# Mutating a nanobody against a nuclear transport factor 2 family protein

The target was a nuclear transport factor 2 family protein from Pseudomonadota.

Target sequence: MSVEQNTAAEVKRTIERLIQAATTFDLDALEQIYHDDLKVFMIDNQGQTLVADKTVINAMFQSKRDNKEPALNTWADIHNIDASQDKAHVLISRKAKFLALEQLYILSIDLIKTGENWQVLREVISPRPHLEQAA

Starting nanobody (the binder), numbered sequentially along the chain: QVQLVESGGGSVQAGGSLRLSCAASGVTSFIYAMGWFRQAPGKQREFVAAIRLGVGNTYYADSVKGRFTITRDNAKNTMYLQMDSLKPEDTAVYYCNAEIQFSVYLGINYWGQGTQVTVSS

In silico complex, binder last:
């Protein structure tokens, strides 16, 4: 396996760990996976953006755990992984539920390797058309 | 940072109609969906209806399908619930809900104070 293929496999495992941790509100794992400078950009239905940093994100995960909310949907479809020695980009689709309505999202995720660990530095999230009933 | 104010509740005879309104203010451009929930005395809060802002998809609890219609007015940031063919079992406090999403994992639900609907036999 080439260095490039091995690095992409590390990034993929980091994304899988992120999904597991985030959907179960595992704050200890999320602390290791999210970079301290994390920014999450959510694009609304009018093209405007909402931005959250790690402090806001941690508080929201803490609230879900404290309220004993059930685990979230883990469905994911990785479209692309570009990885270099210390930087990576992942294009991925995810599902979420809001008010009993399922919504499909596409995410652009930037990662940086610090030491031996990949960390998520940025997420850009856009709604994606929900394609048919098979979704 | 979202405020929801319900109105339109009241008392009606069975078979009657009411229209509920929910006016949203504050950071409303980031709301992806709005909905109605209700709670009868001694019961758990239950889902009634929801509408996706933007594409306009709707979803209804089985107990209200065909009788209730959810709509919205984007210009006024107001959601409506038209309730027809009302039954005594529809008696409840009705709550407006809106969700702002901060990631695919995280959202904040905002709730109104509720409006009473009473349907008498």
């Amino acid at each position: 396996m080439s260095v490039e293929q091995n690095t992409a496999a590390e990034v993929k495992r980091t994304i899988e760990r992120l999904i597991q941790a985030a959907t179960t509100f595992d704050l200890d794992a999320l602390e290791q996976i999210y970079h301290d400078d994390l920014k999450v950009f959510m694009i609304d239905n009018q093209g405007q953006t909402l931005v959250a940093d790690k402090t806001v994100i941690n508080a929201m995960f803490q609230s879900k755990r404290d309220n004993k909310e059930p685990a979230l949907n883990t469905w994911a479809d990785i479209h692309n992984i570009d990885a270099s020695q210390d930087k990576a980009h992942v294009l991925i689709s995810r599902k979420a539920k809001f008010l009993a309505l399922e919504q499909l999202y596409i995410l652009s995720i930037d990662l940086i390797k610090t030491g031996e660990n990949w960390q998520v530095l940025r997420e850009v999230i856009s709604p994606r058309p929900h394609l048919e009933q098979a979704a | 940072q979202v405020q929801l104010v319900e109105s339109g509740g009241g008392s009606v005879q069975a078979g009657g109609s009411l229209r509920l309104s929910c006016a949203a203010s504050g950071v409303t451009s980031f709301i992806y969906a709005m909905g109605w929930f209700r709670q009868a005395p001694g019961k758990q809060r239950e889902f009634v209806a929801a509408i996706r802002l933007g594409v306009g998809n709707t979803y209804y609890a089985d107990s209200v399908k065909g009788r209730f219609t959810i709509t919205r007015d984007n210009a006024k940031n107001t959601m409506y619930l038209q309730m027809d063919s009302l039954k005594p079992e529809d008696t409840a406090v009705y709550y407006c809900n809106a969700e702002i999403q901060f990631s695919v994992y995280l959202g904040i639900n905002y709730w109104g104070q509720g409006t009473q609907v009473t349907v008498s036999s």

All structures and outcomes here are computed predictions, with no affinity measurements behind them.

## The CDR3 and CDR2 contacts

Step 1 changed the binder's CDR3, V to I at position 104 and L to D at position 106, and predicted affinity fell. V104 had rested on the target's strand residues R94, Y105, L107 and I125, and L106 on its I57, M60, F61 and K64. The mutant could not be placed reliably, so its contacts were unknown. A carboxylate beside a mostly nonpolar surface may have been costly.

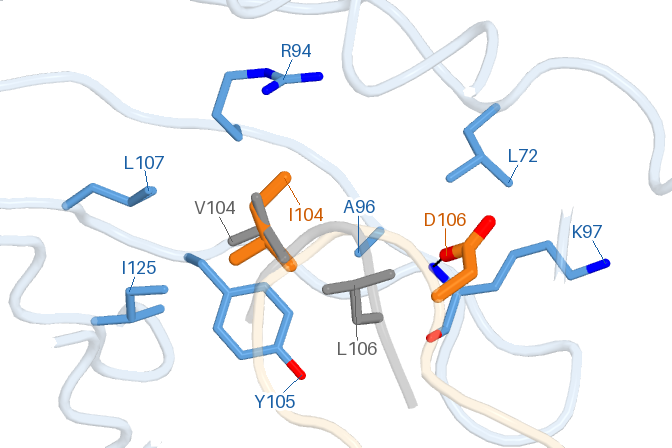
V to I at 104 and L to D at 106, with target R94, Y105, L107 and I125; in close-ups, old side chains are gray, new ones orange and target residues blue. These views use one predicted model apiece and draw its polar contacts as dashes; a bond that most other predictions lack is treated as absent in the text.

Step 2, I to F at position 51 and L to T at position 106, came out behind in the prediction. The binder's I51, in CDR2, had only grazed target L101. A larger ring there could have disturbed the loop, while threonine offered less nonpolar surface than leucine. With no trustworthy pose, neither explanation could be checked.

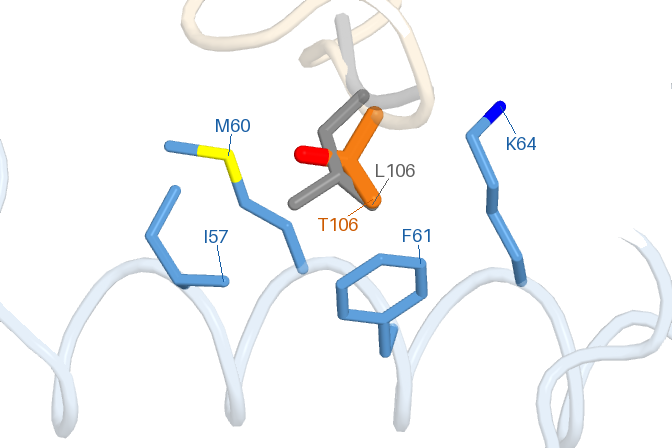
L to T at 106, with target I57, M60, F61 and K64.

In step 3, R to L at position 52 and N to W at position 109 gave a design inferior by the score, with an uncertain placement. The binder's R52 had hydrogen-bonded to target Q103 and the backbone of E102, which a leucine side chain cannot do. That loss was a plausible cause, though tryptophan also added bulk where N109 had only brushed target L99.

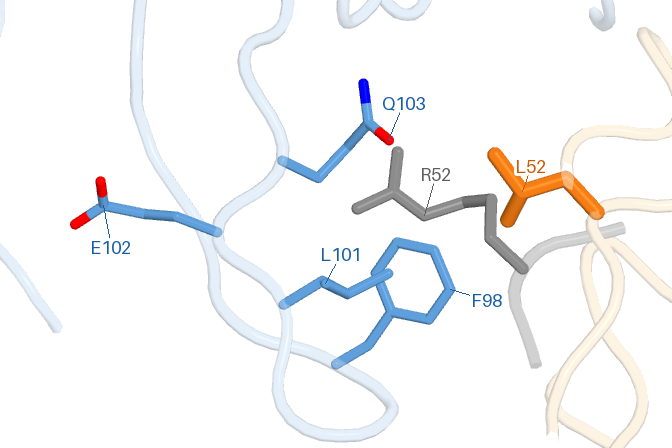
R to L at 52, with target F98, L101, E102 and Q103.

## The target's helical face

Step 4 combined Y to K at position 105 with I to W at position 108. Predicted affinity fell sharply, and no dependable pose emerged. The binder's Y105 had lain against the target's helical A22, T23 and F61 and loop residue L72, and its I108 against M60. Lysine exchanged a broad ring for a flexible, charged chain, probably a poor match for that largely nonpolar patch.

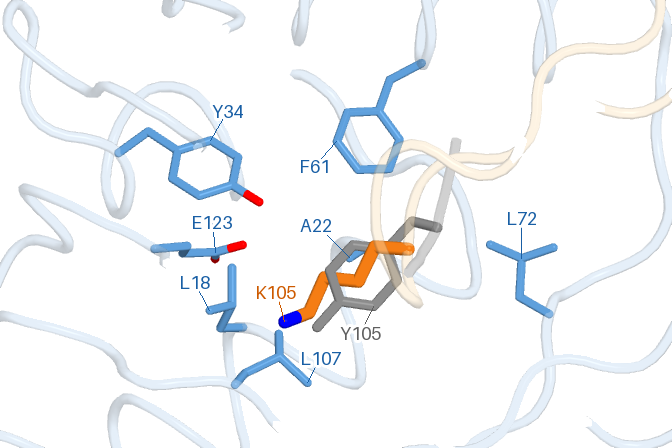
Y to K at 105, with target A22, F61, L72 and E123.

Step 5 paired I to L at position 51 with Y to K at position 105, and the predicted effect was strongly negative. Again the binding mode was unresolved. Since the partner mutation was now conservative and at a marginal contact, suspicion fell more heavily on the lysine.

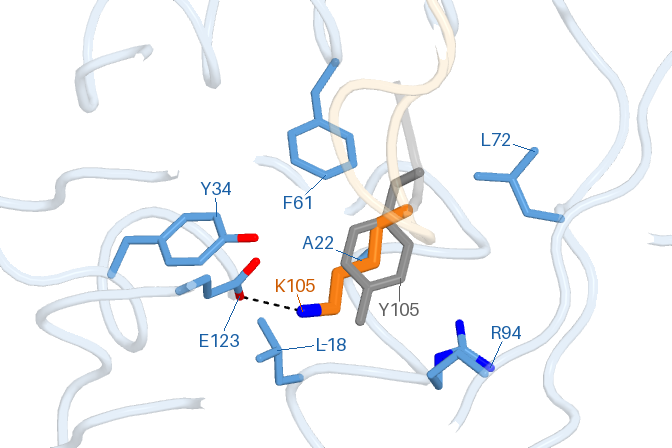
Y to K at 105, with target A22, Y34, F61 and L72.

With L to F at position 106 and N to R at position 109, step 6 had lower predicted affinity. Phenylalanine kept the nonpolar character facing target M60 and F61 but changed the shape, and arginine added charge near target L99. The model settled on no clear pose to distinguish their effects.

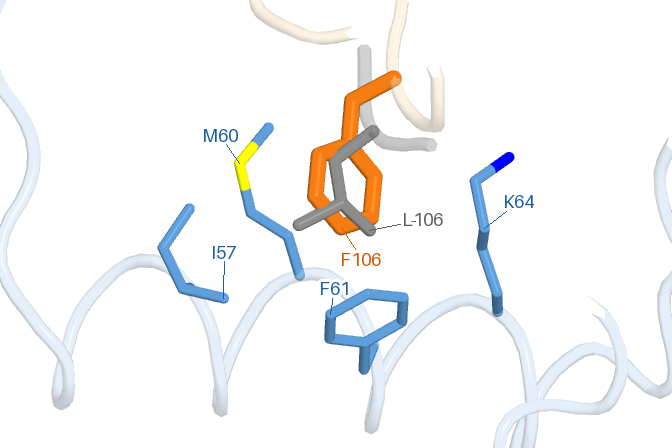
L to F at 106, with target I57, M60, F61 and K64.

Step 7, S to T at position 29 and Y to L at position 105, came out far behind in the prediction and lacked a convincing pose. The binder's S29, in CDR1, had scarcely reached target D44 and Q48. Leucine is uncharged, so this result and the lysine results together suggested that position 105 needed tyrosine's size, ring or hydroxyl.

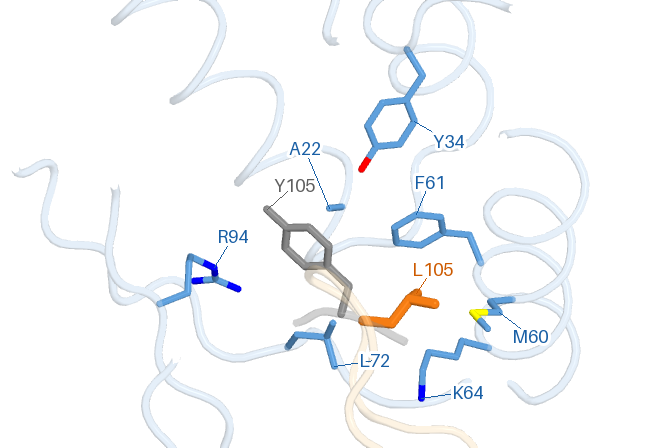
Y to L at 105, with target A22, F61, K64 and L72.

For step 8, S to H at position 29 accompanied L to F at position 106, and the design was inferior by the score. Its contacts could not be assigned. Phenylalanine had now lost ground with different partners, hinting that extra bulk against the target's M60 and F61 was unhelpful.

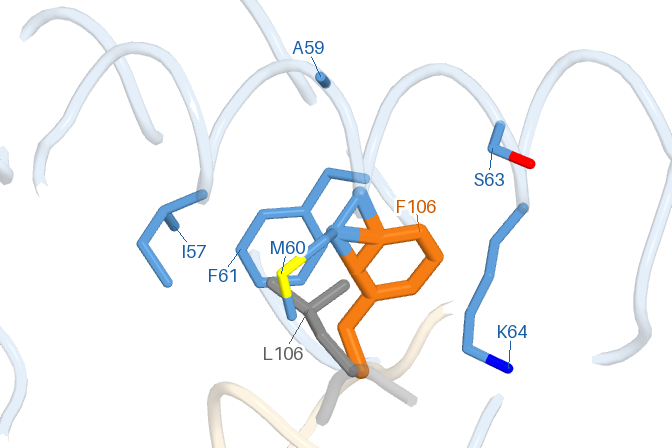
L to F at 106, with target I57, M60, F61 and K64.

Predicted affinity also fell in step 9, which made A to V at position 33 and L to M at position 106. The binder's A33 had sat just within reach of target F98, L99 and L101, where valine might have been crowded. Methionine was a mild substitute for leucine, and the poorly defined complex left the loss unexplained.

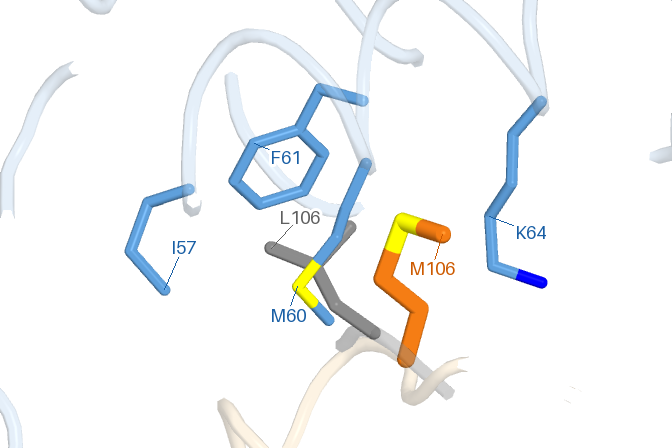
L to M at 106, with target I57, M60, F61 and K64.

Step 10 introduced F to W at position 102 and L to I at position 106, with a negative predicted effect. The binder's F102 had bridged target L50, on a strand, and M60, on a helix. Tryptophan may have been too wide, or isoleucine's branching may have strained CDR3; the pose was too uncertain to tell.

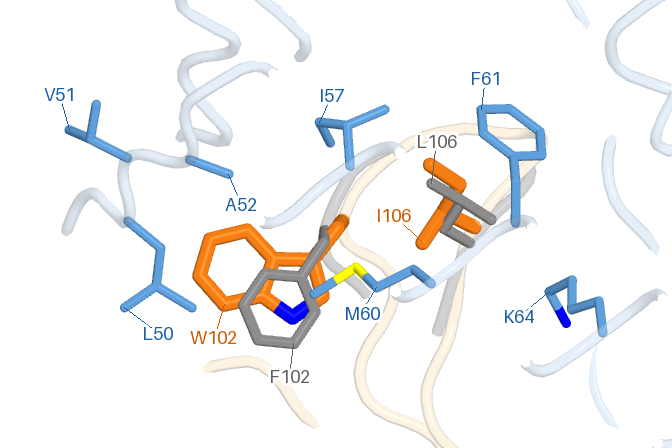
F to W at 102 and L to I at 106, with target L50, I57, M60 and F61.

## CDR3 between helix and sheet

In step 11, I to M at position 31 and S to R at position 103 lowered predicted affinity greatly. The binder's I31 had made no consistent target contact, while S103 had lightly touched target V40, M42 and I125. No reliable pose was obtained, but a long cation among those nonpolar residues seemed the likelier problem. The starting design was still the running best.

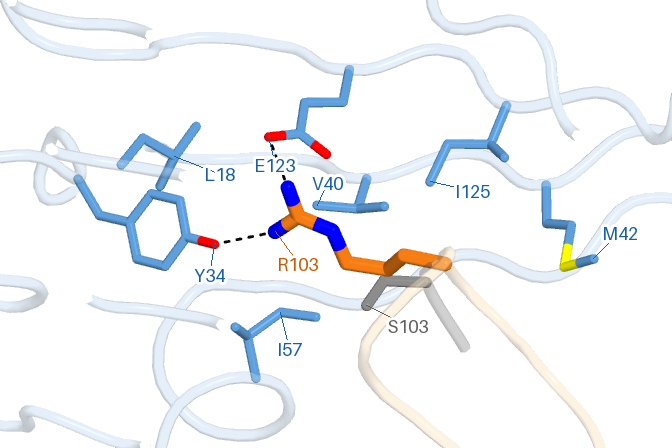
S to R at 103, with target V40, M42, E123 and I125.

Step 12 made F to Y at position 102 and G to S at position 107, and predicted affinity rose. The binder's Y102 kept target L50 and M60 and added V56. Its S107 met target F98, whereas glycine had only skimmed M60 and K64. Serine is less flexible than glycine and may have steadied the loop, though the credit belonged to the pair.

Elsewhere, binder Y32 gained a hydrogen bond to target Y105, and binder E99 one to the backbone of target L99, while binder F30 and V104 lost some packing. Both mutations entered the running best.

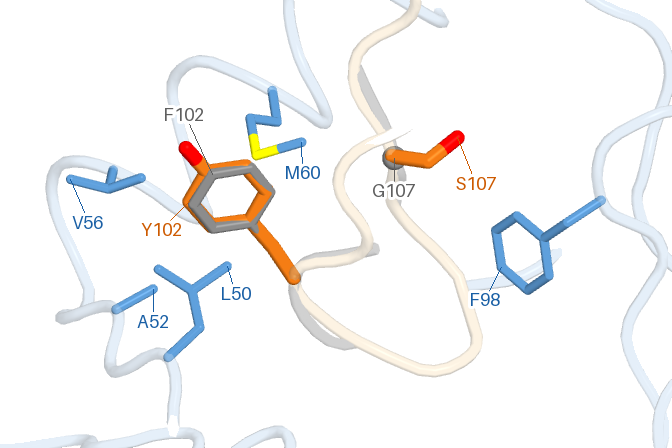
F to Y at 102 and G to S at 107, with target L50, V56, M60 and F98.

Step 13, Q to R at position 101 and L to S at position 106, came out far ahead in the prediction. The binder's R101 kept glutamine's contact with target M42 and hydrogen bond to target Y105. It gave up F98 but lay along the Y105 ring and hydrogen-bonded to the backbone of target K97. Arginine suits such a site because its long stem can pack while its tip donates hydrogen bonds.

The binder's S106 retained only target M60, so leucine's broad contact was dispensable in this setting, despite the earlier losses. Whether serine helped or was merely tolerated remained open. Both mutations were carried forward.

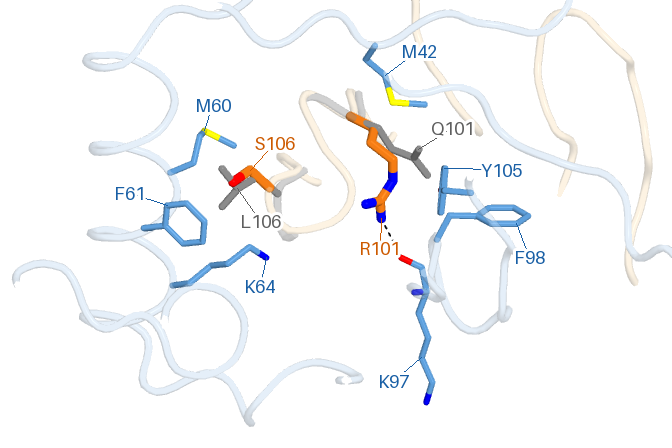
Q to R at 101 and L to S at 106, with target M42, M60, K97 and Y105.

## The target's strands and adjoining loops

Step 14 changed F to Q at position 30 and N to Y at position 97, and predicted affinity was much lower than for the running best. The binder's F30 had covered target D44, Q48, T49 and L50, whereas glutamine reached only L50. Binder Y97 still touched target L99, but binder E99 lost its hydrogen bond to that residue's backbone. Either weaker CDR1 packing or crowding by tyrosine could have contributed.

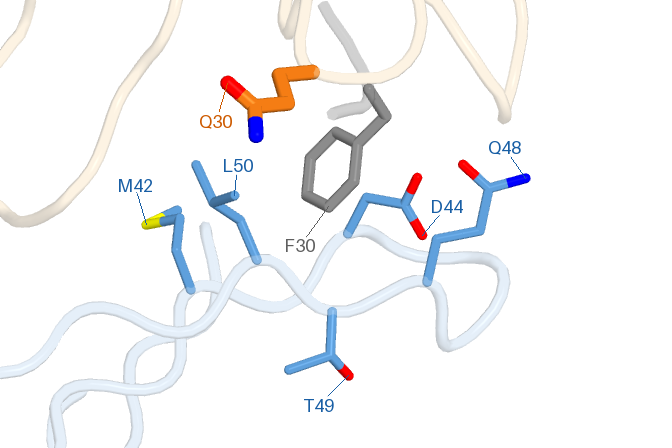
F to Q at 30, with target D44, Q48, T49 and L50.

R to V at position 101 and S to F at position 106 made step 15 greatly inferior by the score. The binder's V101 touched target M42 and F98 but could not hydrogen-bond to K97 or Y105. Its F106 recovered target I57, F61 and K64 without rescuing the design. This suggested that the polar bonds from position 101 mattered more than broad packing from 106.

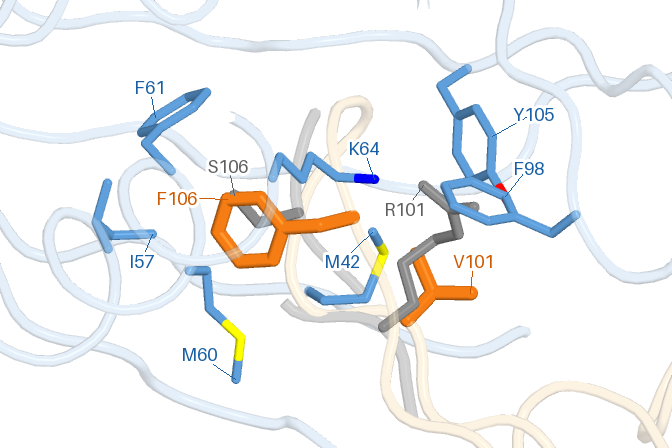
R to V at 101 and S to F at 106, with target M42, M60, F61, F98 and Y105.

In step 16, S to M at position 103 and I to V at position 108 had a negative predicted effect. The binder's M103 reached target V40, I57 and F61, while the shorter V108 nearly lost target M60. The new packing may not have repaid that loss, or position 103 may favor a small residue, which would also fit the arginine result.

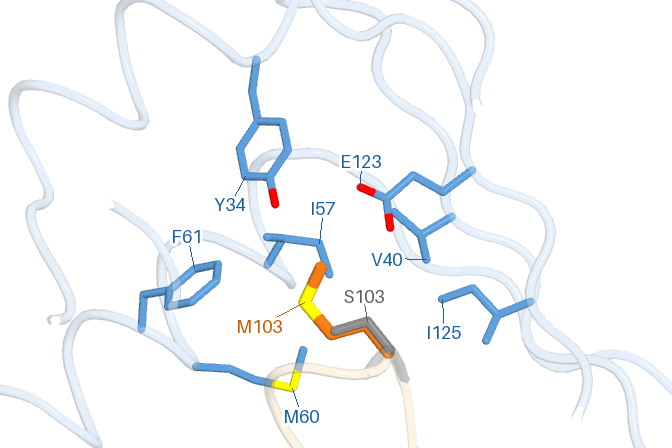
S to M at 103, with target V40, I57 and F61.

Step 17 made G to K at position 54 and E to D at position 99, and predicted affinity fell steeply. The binder's K54 formed a salt bridge with target D44 and a hydrogen bond to Q48, replacing glycine's backbone bond to Q46. The shorter binder D99 touched target L99 but lost both the bond to its backbone and the packing on F98. An exposed salt bridge, competing with water, may have been poor compensation.

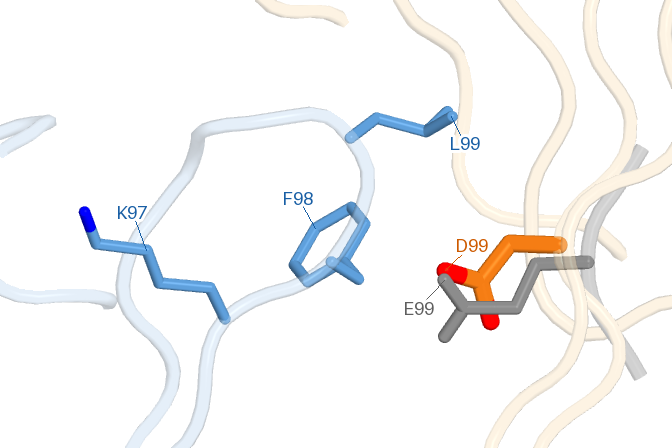
E to D at 99, with target K97, F98 and L99.

Step 18 combined F to P at position 30 with V to D at position 55, and predicted affinity was higher. The binder's P30 kept only target Q48 and L50, and D55 lay against target N45 as valine had. Binder Y32 and R52 gained hydrogen bonds to target Q103, although some packing elsewhere disappeared. Proline may have stiffened CDR1, and aspartate may have suited the polar loop, but the local contacts did not explain the gain. Both mutations were kept.

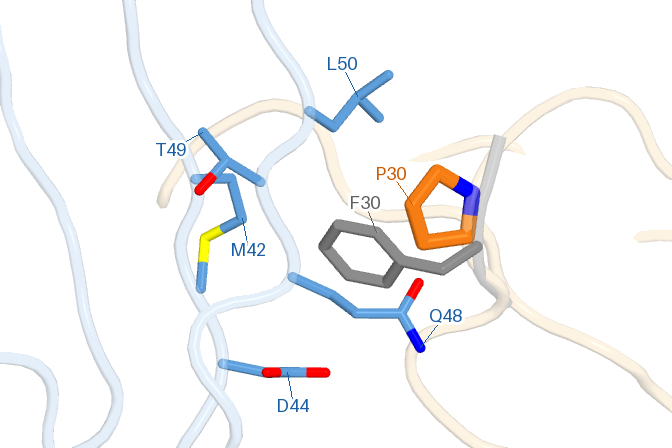
F to P at 30, with target D44, Q48, T49 and L50.

## The whole interface

The overall best design came from step 18 and carried P30, D55, R101, Y102, S106 and S107. Its predicted affinity was far higher than the starting nanobody's, and its interface was modelled with confidence.

Final sequence: QVQLVESGGGSVQAGGSLRLSCAASGVTSPIYAMGWFRQAPGKQREFVAAIRLGDGNTYYADSVKGRFTITRDNAKNTMYLQMDSLKPEDTAVYYCNAEIRYSVYSSINYWGQGTQVTVSS

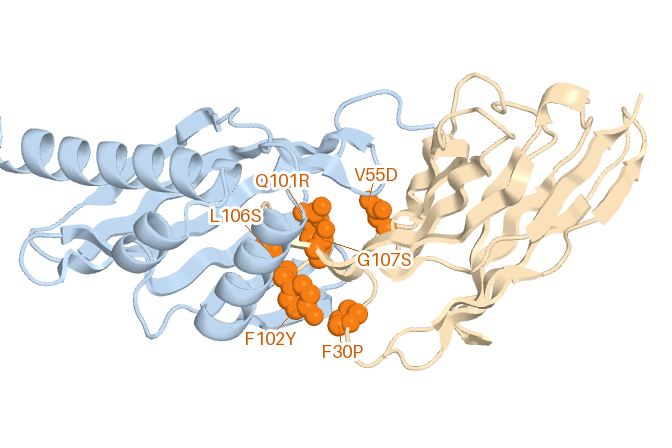
The final complex, with the target pale blue, the binder pale orange and side chains that differ from the start as orange spheres.

## What the target asks of a binder

The predictions favored aromatic residues against the target's helices: tyrosine at binder position 105 for A22, T23, F61 and L72, and tyrosine at 102 for L50, V56 and M60. Binder V104 on the target's sheet and I108 on its M60 supplied further nonpolar packing.

They also favored side chains able to hydrogen-bond along target K97 to Y105: arginine at binder position 101, glutamate at 99, arginine at 52 and tyrosine at 32. Small residues served at binder positions 54, 103, 106 and 107, with proline at 30 and aspartate at 55 on the rim.

The predictions disfavored designs that replaced binder Y105 with lysine or leucine, enlarged 103, put phenylalanine at 106, or shortened the side chains at 52, 99 or 101. Because every mutation came with a partner, these preferences remained inferences, and added contacts alone did not ensure higher predicted affinity.